# Minibinder variants against a C-deglycosylation enzyme beta subunit

Target, the C-deglycosylation enzyme beta subunit from Pseudomonadota: MLPVERVIGEEGLSATGGEMKLAMRLPWYRSLPFSTVEVPSLEIDGEAVDLSGALVEYDGERWPLAENGEKVDTFWFVRDSAFLVLPGKVLDAGSDHSVSLVVNVNPPYIPGMKRVNPQTSTLRVAA

Starting design, a minibinder of 66 residues: GKEAIKAFFVLEFSQLRGLREKVKANGSAYSVLEYKALAQDIQTYFEFYKKNDGFTEEELEEAKNQ

Predicted starting complex, target first:
């Protein structure tokens, strides 16, 4: 498995406390600040999910996904998962879902590059 | 195979040397963070290829010195 192919983290999908959390890995060859990262789309069971209220959770902090561009000094390390958090989204524990996640990477040392990294997986909602 | 993995590490070490020179020229907090992050990433990928492909410490050292 190439680094650019691993987008969904091993922690998978959970939906506890009235919010959904989806593990993500940085799909790039080296660690980058979150300002270089976009999450343009998420689909669950073939349906697009509204990400306007989504949060990113990393290293004990949370921020709105829309504010990723301001995270110029917050490095996402390749060994770490970050979590996409959807407040108010409810999924039943133990249910299986088709999840399609896209994470874009814009490495600052390669001007003009945007790498679009999709992954689709069947995930069981953790208790 | 292992020749592709070694070639990957040759490129990673080349980038690390470039970042070291950047830190020497301008030791900003950001450039130091870039250098340390890449050093950590090289170790992360070595552990992965060691586990999954039998890549060795000797082969890593060869890539570092190329």
């Amino acid at each position: 498995m190439l680094p650019v192919e691993r987008v969904i983290g091993e922690e998978g999908l959970s939906a506890t406390g009235g919010e959904m959390k989806l593990a993500m890995r940085l799909p790039w060859y080296r660690s980058l600040p979150f300002s270089t990262v976009e999450v343009p789309s998420l689909e669950i069971d073939g349906e697009a999910v509204d990400l306007s209220g989504a949060l990113v959770e990393y290293d004990g902090e949370r921020w709105p996904l829309a504010e990723n561009g301001e995270k110029v000094d917050t490095f996402w390390f390749v060994r770490d998962s970050a979590f996409l958090v959807l407040p108010g989204k409810v999924l039943d524990a133990g249910s299986d879902h088709s999840v399609s996640l896209v994470v874009n990477v814009n490495p600052p040392y390669i001007p003009g590059m945007k790498r679009v990294n999709p992954q689709t997986s069947t995930l069981r909602v953790a208790a | 195979g292992k020749e592709a993995i070694k070639a990957f590490f040759v490129l990673e070490f080349s980038q690390l040397r470039g970042l070291r020179e950047k830190v020497k020229a301008n030791g900003s907090a950001y450039s130091v963070l870039e250098y340390k992050a890449l050093a950590q990433d090289i170790q992360t990928y070595f552990e992965f290829y060691k586990k999954n492909d039998g890549f060795t410490e000797e082969e890593l050292e060869e890539a570092k010195n190329q």

The site lay in the target's loops. It included the N-terminus, a stretch from Trp28 to Pro33, another from Val72 to Asp80, and Pro108 and Tyr109. Nothing was assayed, and every structure and effect on binding was predicted by a model.

Each round mutated the best binder so far, called the reference, and compared the variant with it. The first reference was the starting design, which could not be placed reliably on the target.

## 1. Asp41Asn

Asp41Asn removed a negative charge from the binder's second helix, at a position whose partners were unknown. The mutation was predicted to make binding go down. The variant had no reliable placement either, so no contact explained the decline, and Asp41 stayed.

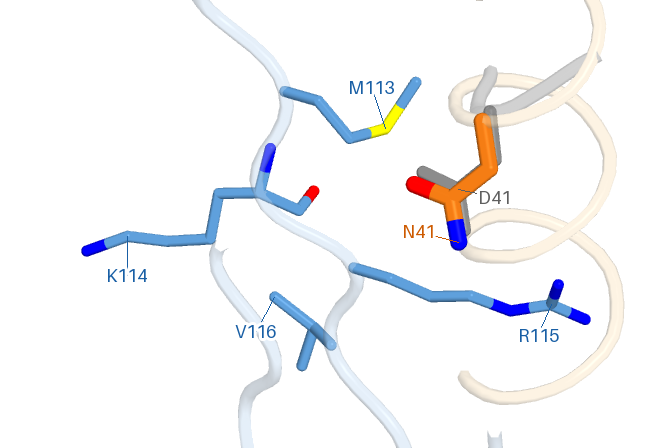
Asp41Asn with the old binder laid onto the new pose, showing the old side chain in gray, the new one in orange and target Met113, Lys114, Arg115 and Val116 in blue. Only one of the repeated predictions is pictured each time, with dashes for its possible hydrogen bonds; some don't hold up in repeat predictions, and the text doesn't count them.

## 2. Leu19Arg/Tyr30Phe

Leu19Arg/Tyr30Phe added a positive charge to the binder's first helix and took a hydroxyl from the second. Neither original residue had assignable contacts. Our model estimated that the pair diminished binding, and it was dropped. The binding mode remained uncertain, and the effects of the two mutations could not be separated.

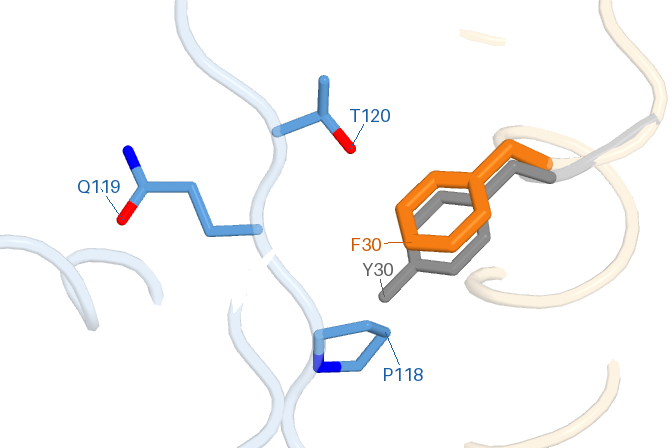
Tyr30Phe and target Pro118, Gln119 and Thr120, with the old binder superimposed on the new pose.

## 3. Leu33Val/Glu47Trp

Leu33Val/Glu47Trp shortened one hydrophobic side chain on the binder's second helix and replaced an acid with a large aromatic ring. What the old residues touched was unknown. In the predictions, the variant looked like a worse binder than the reference and was set aside. It offered no dependable interface from which to infer a cause.

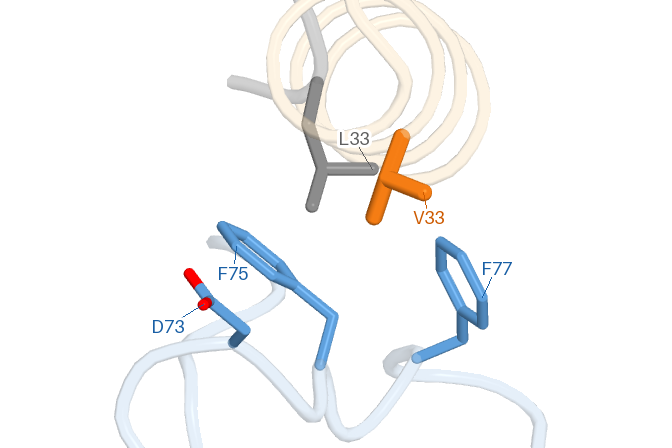
Close-up of Leu33Val with target Asp73, Phe75 and Phe77.

## 4. Tyr30Phe/Leu38Phe

Tyr30Phe/Leu38Phe put two phenylalanines on the binder's second helix, in place of residues with no established partners. It seemed from the model that the variant bound less strongly than the reference, so it was not kept. Its placement was again unresolved. Tyr30Phe had now appeared in two unfavorable pairs, but without a test of its own it could not take the blame.

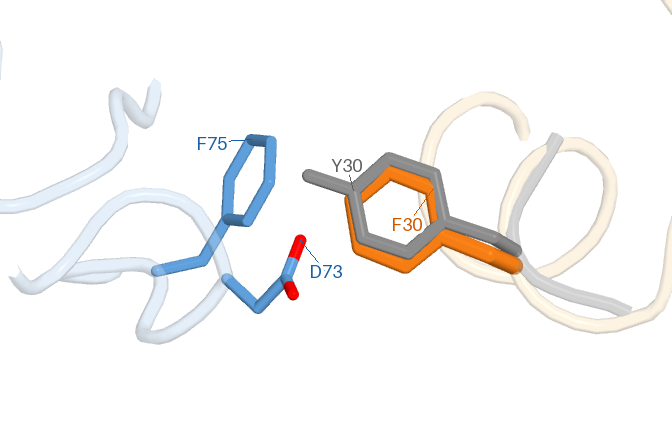
Tyr30Phe and target Asp73 and Phe75, with the old binder laid onto the new pose.

## 5. Tyr30Glu/Glu47Gln

Tyr30Glu/Glu47Gln introduced an acid at one point on the binder's second helix and neutralized one further along. The old contacts at both positions were undefined. The pair was expected to impair binding, and the starting design remained the reference. There was no trustworthy model of the complex to show why.

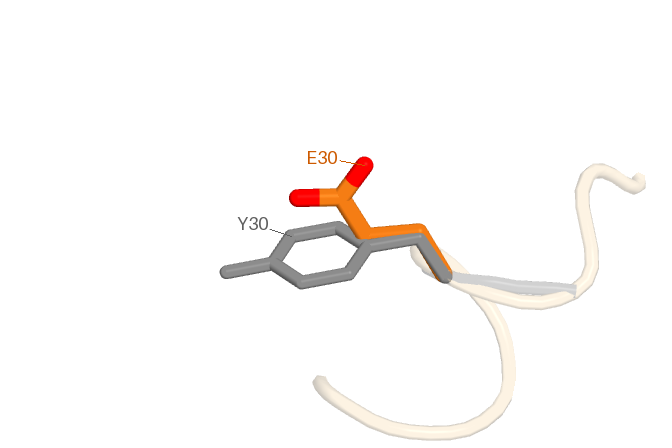
Tyr30Glu with the old binder superimposed on the new pose and no target residue close enough to be drawn.

## 6. Glu12Leu

Glu12Leu exchanged an acid on the binder's first helix, also without known partners, for a hydrophobic side chain. Predicted binding went up, and the variant became the reference.

The binder now took a well-defined position, with its Leu12 resting against target Tyr29. Leucine probably suited this spot because it could cover an aromatic ring without the cost of stripping water from a carboxylate.

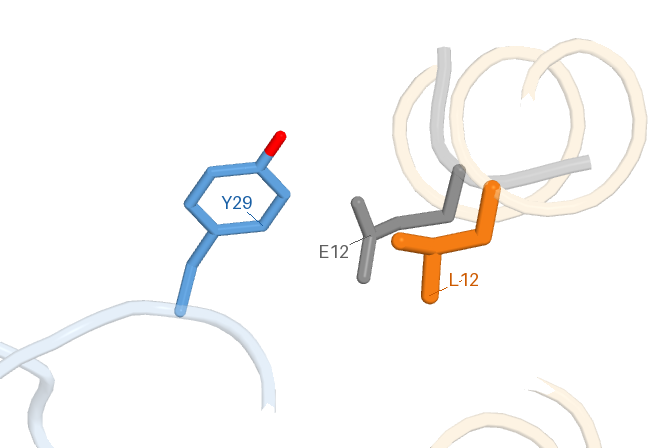
Close-up of Glu12Leu with target Tyr29.

## 7. Ala37Leu

Ala37Leu enlarged a residue on the binder's second helix that sat against target Phe75 and Phe77. Our model estimated that the mutation greatly diminished binding, so Ala37 was retained.

The variant could no longer be placed with confidence. The two rings probably left room for little more than a methyl group, so that leucine, although hydrophobic, held the helix away from the target.

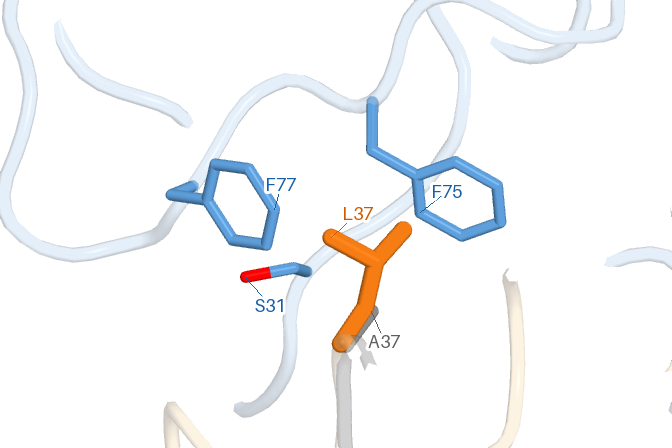
Ala37Leu and target Ser31, Phe75 and Phe77, with the variant laid onto the earlier design's pose.

## 8. Leu19Ile/Thr44Asp

Leu19Ile/Thr44Asp changed both helices. Binder Leu19 had only grazed target Arg30, while binder Thr44 lay against target Arg79. The modelled variant looked like a far better binder than the reference, and both mutations were carried forward.

Ile19 stayed just as marginal, whereas Asp44 kept the contact with target Arg79 and added a salt bridge to it. That charge pairing was a plausible source of the gain, although neither mutation was tested alone.

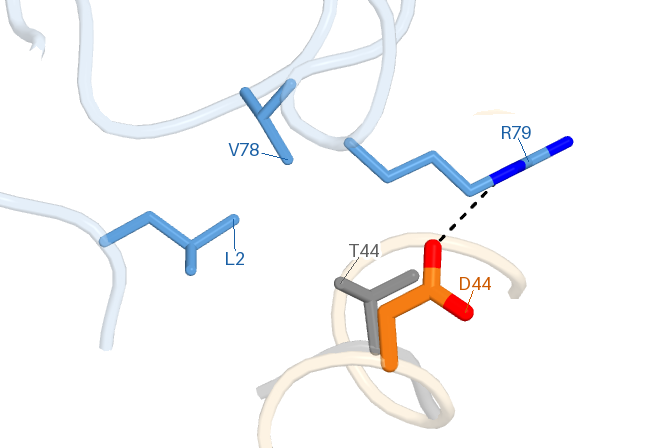
Close-up of Thr44Asp with target Leu2, Val78 and Arg79.

## 9. Gln40Arg

Gln40Arg put a positive charge on the binder's second helix, where glutamine had leaned on target Phe77 and Arg79. In the model, the variant seemed to bind more strongly than the reference, which it replaced.

Arg40 still lay against target Phe77 and formed a salt bridge with target Asp80. This apparently outweighed any repulsion from target Arg79 nearby. Elsewhere, binder Leu12 gained contact with target Arg30, and binder Leu33 lost contact with target Phe75.

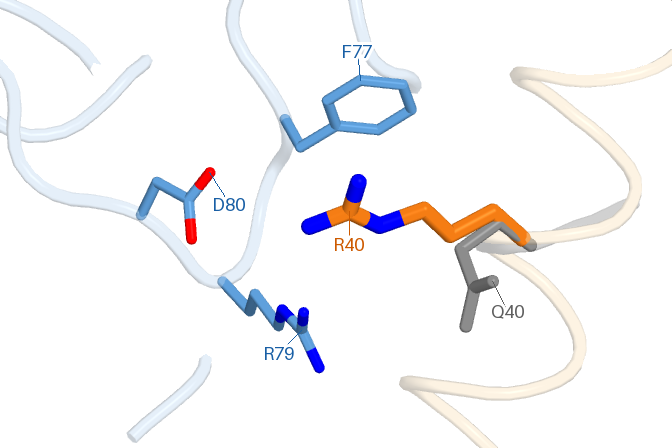
Gln40Arg shown with target Phe77, Arg79 and Asp80.

## 10. Glu34Tyr

Glu34Tyr replaced an acid on the binder's second helix that formed a salt bridge with target Arg30. The mutation was worth a look because it hardly moved predicted binding despite the change in chemistry. The reference kept Glu34.

Tyr34 gave up the salt bridge and nestled among target Pro33, Phe75, Pro108 and Tyr109. Target Phe75 also regained contact with binder Leu33 and lost it with binder Tyr30. The broader packing may have roughly repaid the lost charge pair.

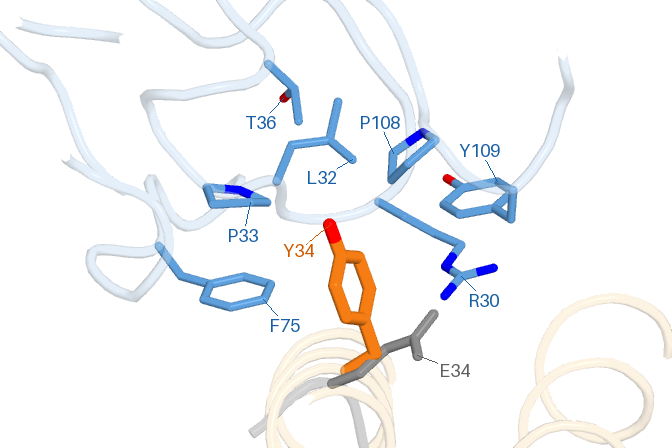
Close-up of Glu34Tyr with target residues including Arg30, Pro33, Phe75, Pro108 and Tyr109.

## 11. Glu34Gln

Glu34Gln swapped the same binder acid, the partner of target Arg30, for a neutral amide of similar size. Computed binding went down, and the mutation was not adopted.

Gln34 only brushed target Phe75 and Tyr109. Binder Tyr30 came away from target Phe75, and the salt bridge between binder Asp44 and target Arg79 also disappeared. Unlike tyrosine, glutamine seemed to offer little in exchange for the missing charge.

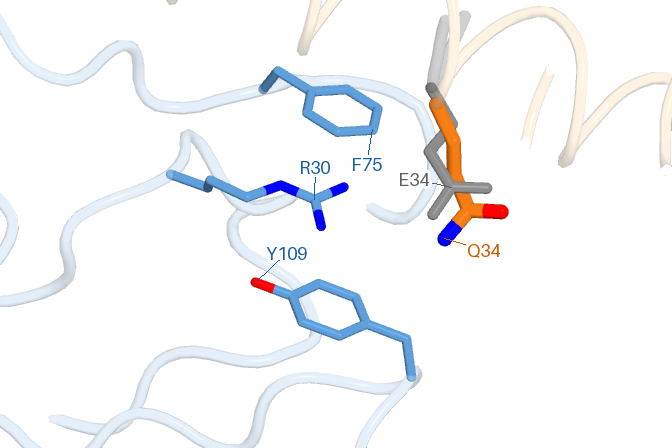
Glu34Gln shown with target Arg30, Phe75 and Tyr109.

## 12. Asp41His

Asp41His altered a binder residue that hydrogen-bonded to target Ser31, including its backbone, and fitted against both Ser31 and target Val78. Our model estimated that the mutation sharply diminished binding, and Asp41 stayed.

The variant had no reliable binding mode. A bulkier imidazole probably could not reproduce the hydrogen bonds of the compact carboxylate. Even asparagine had been unfavorable in the starting design, which suggested that the acid mattered as well as the size.

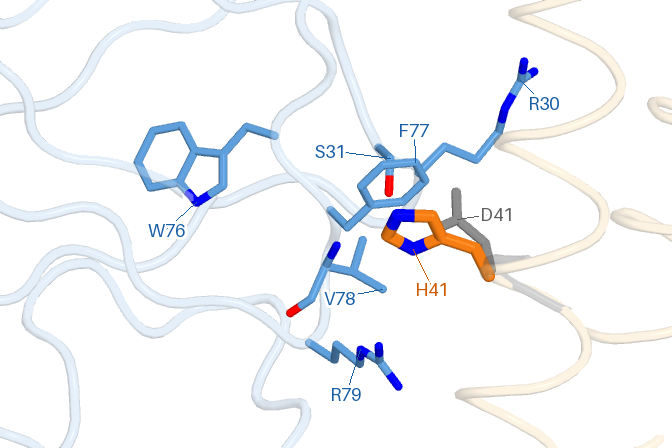
Asp41His and target residues including Arg30, Ser31, Phe77 and Val78, with the variant superimposed on the earlier design's pose.

## 13. Tyr45Phe

Tyr45Phe removed a hydroxyl from the binder's second helix. The tyrosine had touched target Leu2, Tyr29 and Val78 and hydrogen-bonded to the backbone of that Tyr29. In the predictions, the variant looked like a much worse binder than the reference and was discarded.

Phe45 still met target Tyr29 and Val78, but it lost the hydrogen bond and traded target Leu2 for Pro3. Binder Phe48 also lost contact with target Met1. The hydroxyl may have held the ring, and this part of the helix, in register.

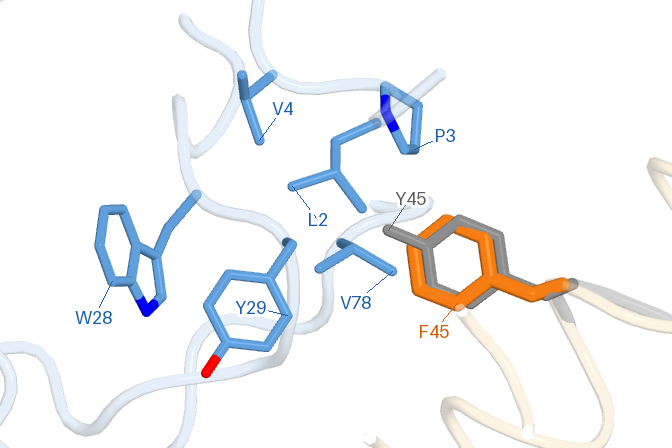
Close-up of Tyr45Phe with target Leu2, Pro3, Val4, Trp28, Tyr29 and Val78.

## 14. Gln15Asn/Tyr45Phe

Gln15Asn/Tyr45Phe combined removal of that backbone-bonding hydroxyl with a shorter amide on the first helix. Binder Gln15 had hydrogen-bonded to target Tyr29 and Arg30 while resting on the former. The modelled variant seemed to bind far less strongly than the reference, and neither mutation was kept.

Asn15 preserved the glutamine's interactions, while Phe45 reached only target Pro3 and Val78. Binder Leu11 picked up target Tyr29, but binder Leu12 and Phe48 lost target Arg30 and Met1, respectively. Since Tyr45Phe alone had caused a large predicted loss, the round said little about Asn15.

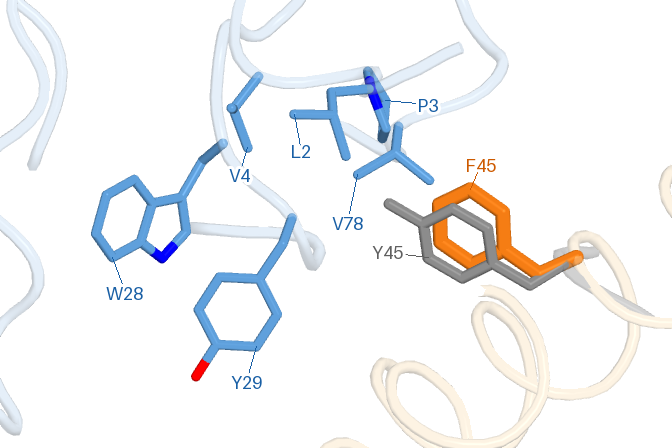
Tyr45Phe in the double mutant, shown with target Leu2, Pro3, Val4, Trp28, Tyr29 and Val78.

## 15. Asp44Gln/Tyr45Val

Asp44Gln/Tyr45Val changed two neighbors on the binder. Asp44 had paired with target Arg79, and Tyr45 had bonded to the backbone of target Tyr29 while contacting target Leu2, Tyr29 and Val78. The pair was expected to impair binding, and the reference stood.

Gln44 remained against target Arg79, with a hydrogen bond to its backbone replacing the salt bridge. Val45 scarcely reached target Leu2 and Val78. Binder Asp41 and Phe48 gained contacts with target Phe77 and Arg79, respectively, while binder Leu12 lost target Arg30. The new contacts may have made the decline milder than with Tyr45Phe, but the two mutations' shares were unresolved.

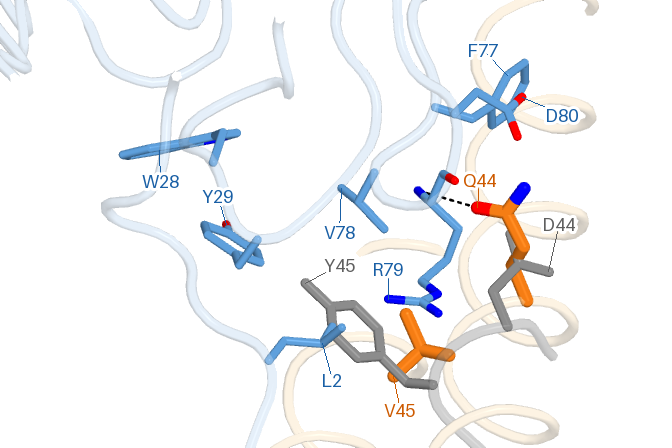
Close-up of Asp44Gln/Tyr45Val with target residues including Leu2, Tyr29, Phe77, Val78 and Arg79.

## 16. Glu34Leu

Glu34Leu placed a hydrophobic side chain where the binder's glutamate had paired with target Arg30. Predicted binding went down, so Glu34 was retained.

Leu34 contacted only target Phe75, which binder Tyr30 no longer touched. Leucine apparently covered too little of the patch that tyrosine had reached to make up for the salt bridge.

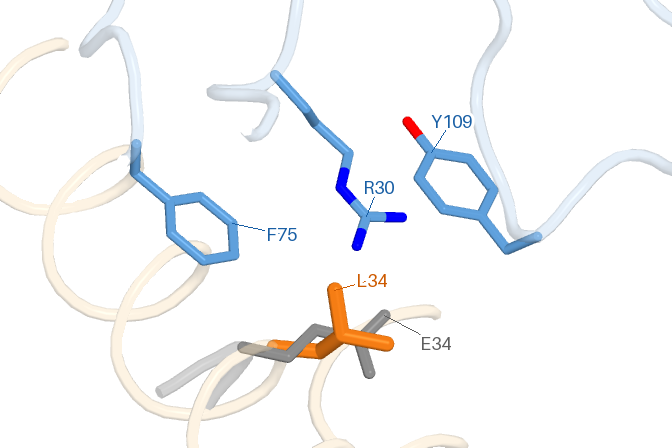
Glu34Leu shown with target Arg30, Phe75 and Tyr109.

## The resulting design

The best design came from round 9 and carried Glu12Leu/Leu19Ile/Gln40Arg/Thr44Asp. It was predicted to bind far better than the starting design, with a confidently modelled interface.

Final sequence: GKEAIKAFFVLLFSQLRGIREKVKANGSAYSVLEYKALARDIQDYFEFYKKNDGFTEEELEEAKNQ

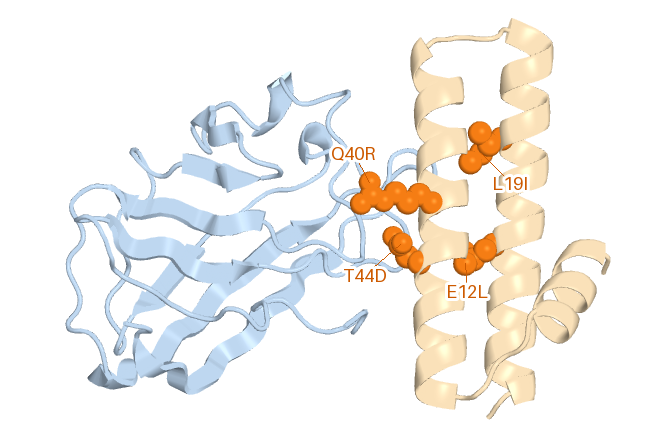
The whole final complex, with the target pale blue, the binder pale orange and the side chains that differ from the start as orange spheres.

## What this target wanted from a binder

On the binder's first helix, the predictions favored leucine over an acid at position 12, against target Tyr29 and Arg30. Binder Phe8 and Gln15 also engaged that tyrosine, while position 19 was peripheral.

The second helix carried most of the interface. There the predictions favored a small Ala37 against target Phe75 and Phe77, Asp41 hydrogen-bonded to target Ser31, and Tyr45 bonded to the backbone of target Tyr29. Around these they favored complementary charges: binder Glu34 with target Arg30, binder Arg40 with target Asp80 and, on evidence from paired mutations only, binder Asp44 with target Arg79. Tyrosine was an about equal alternative at position 34. Binder Tyr30, Leu33, Leu38 and Phe48 added packing, though none was mutated alone.

The changes to avoid, by predicted binding, were above all added bulk at binder position 37, histidine at 41 and phenylalanine at 45. The predictions also disfavored asparagine at 41, and giving up the salt bridge at 34 without broad packing in return.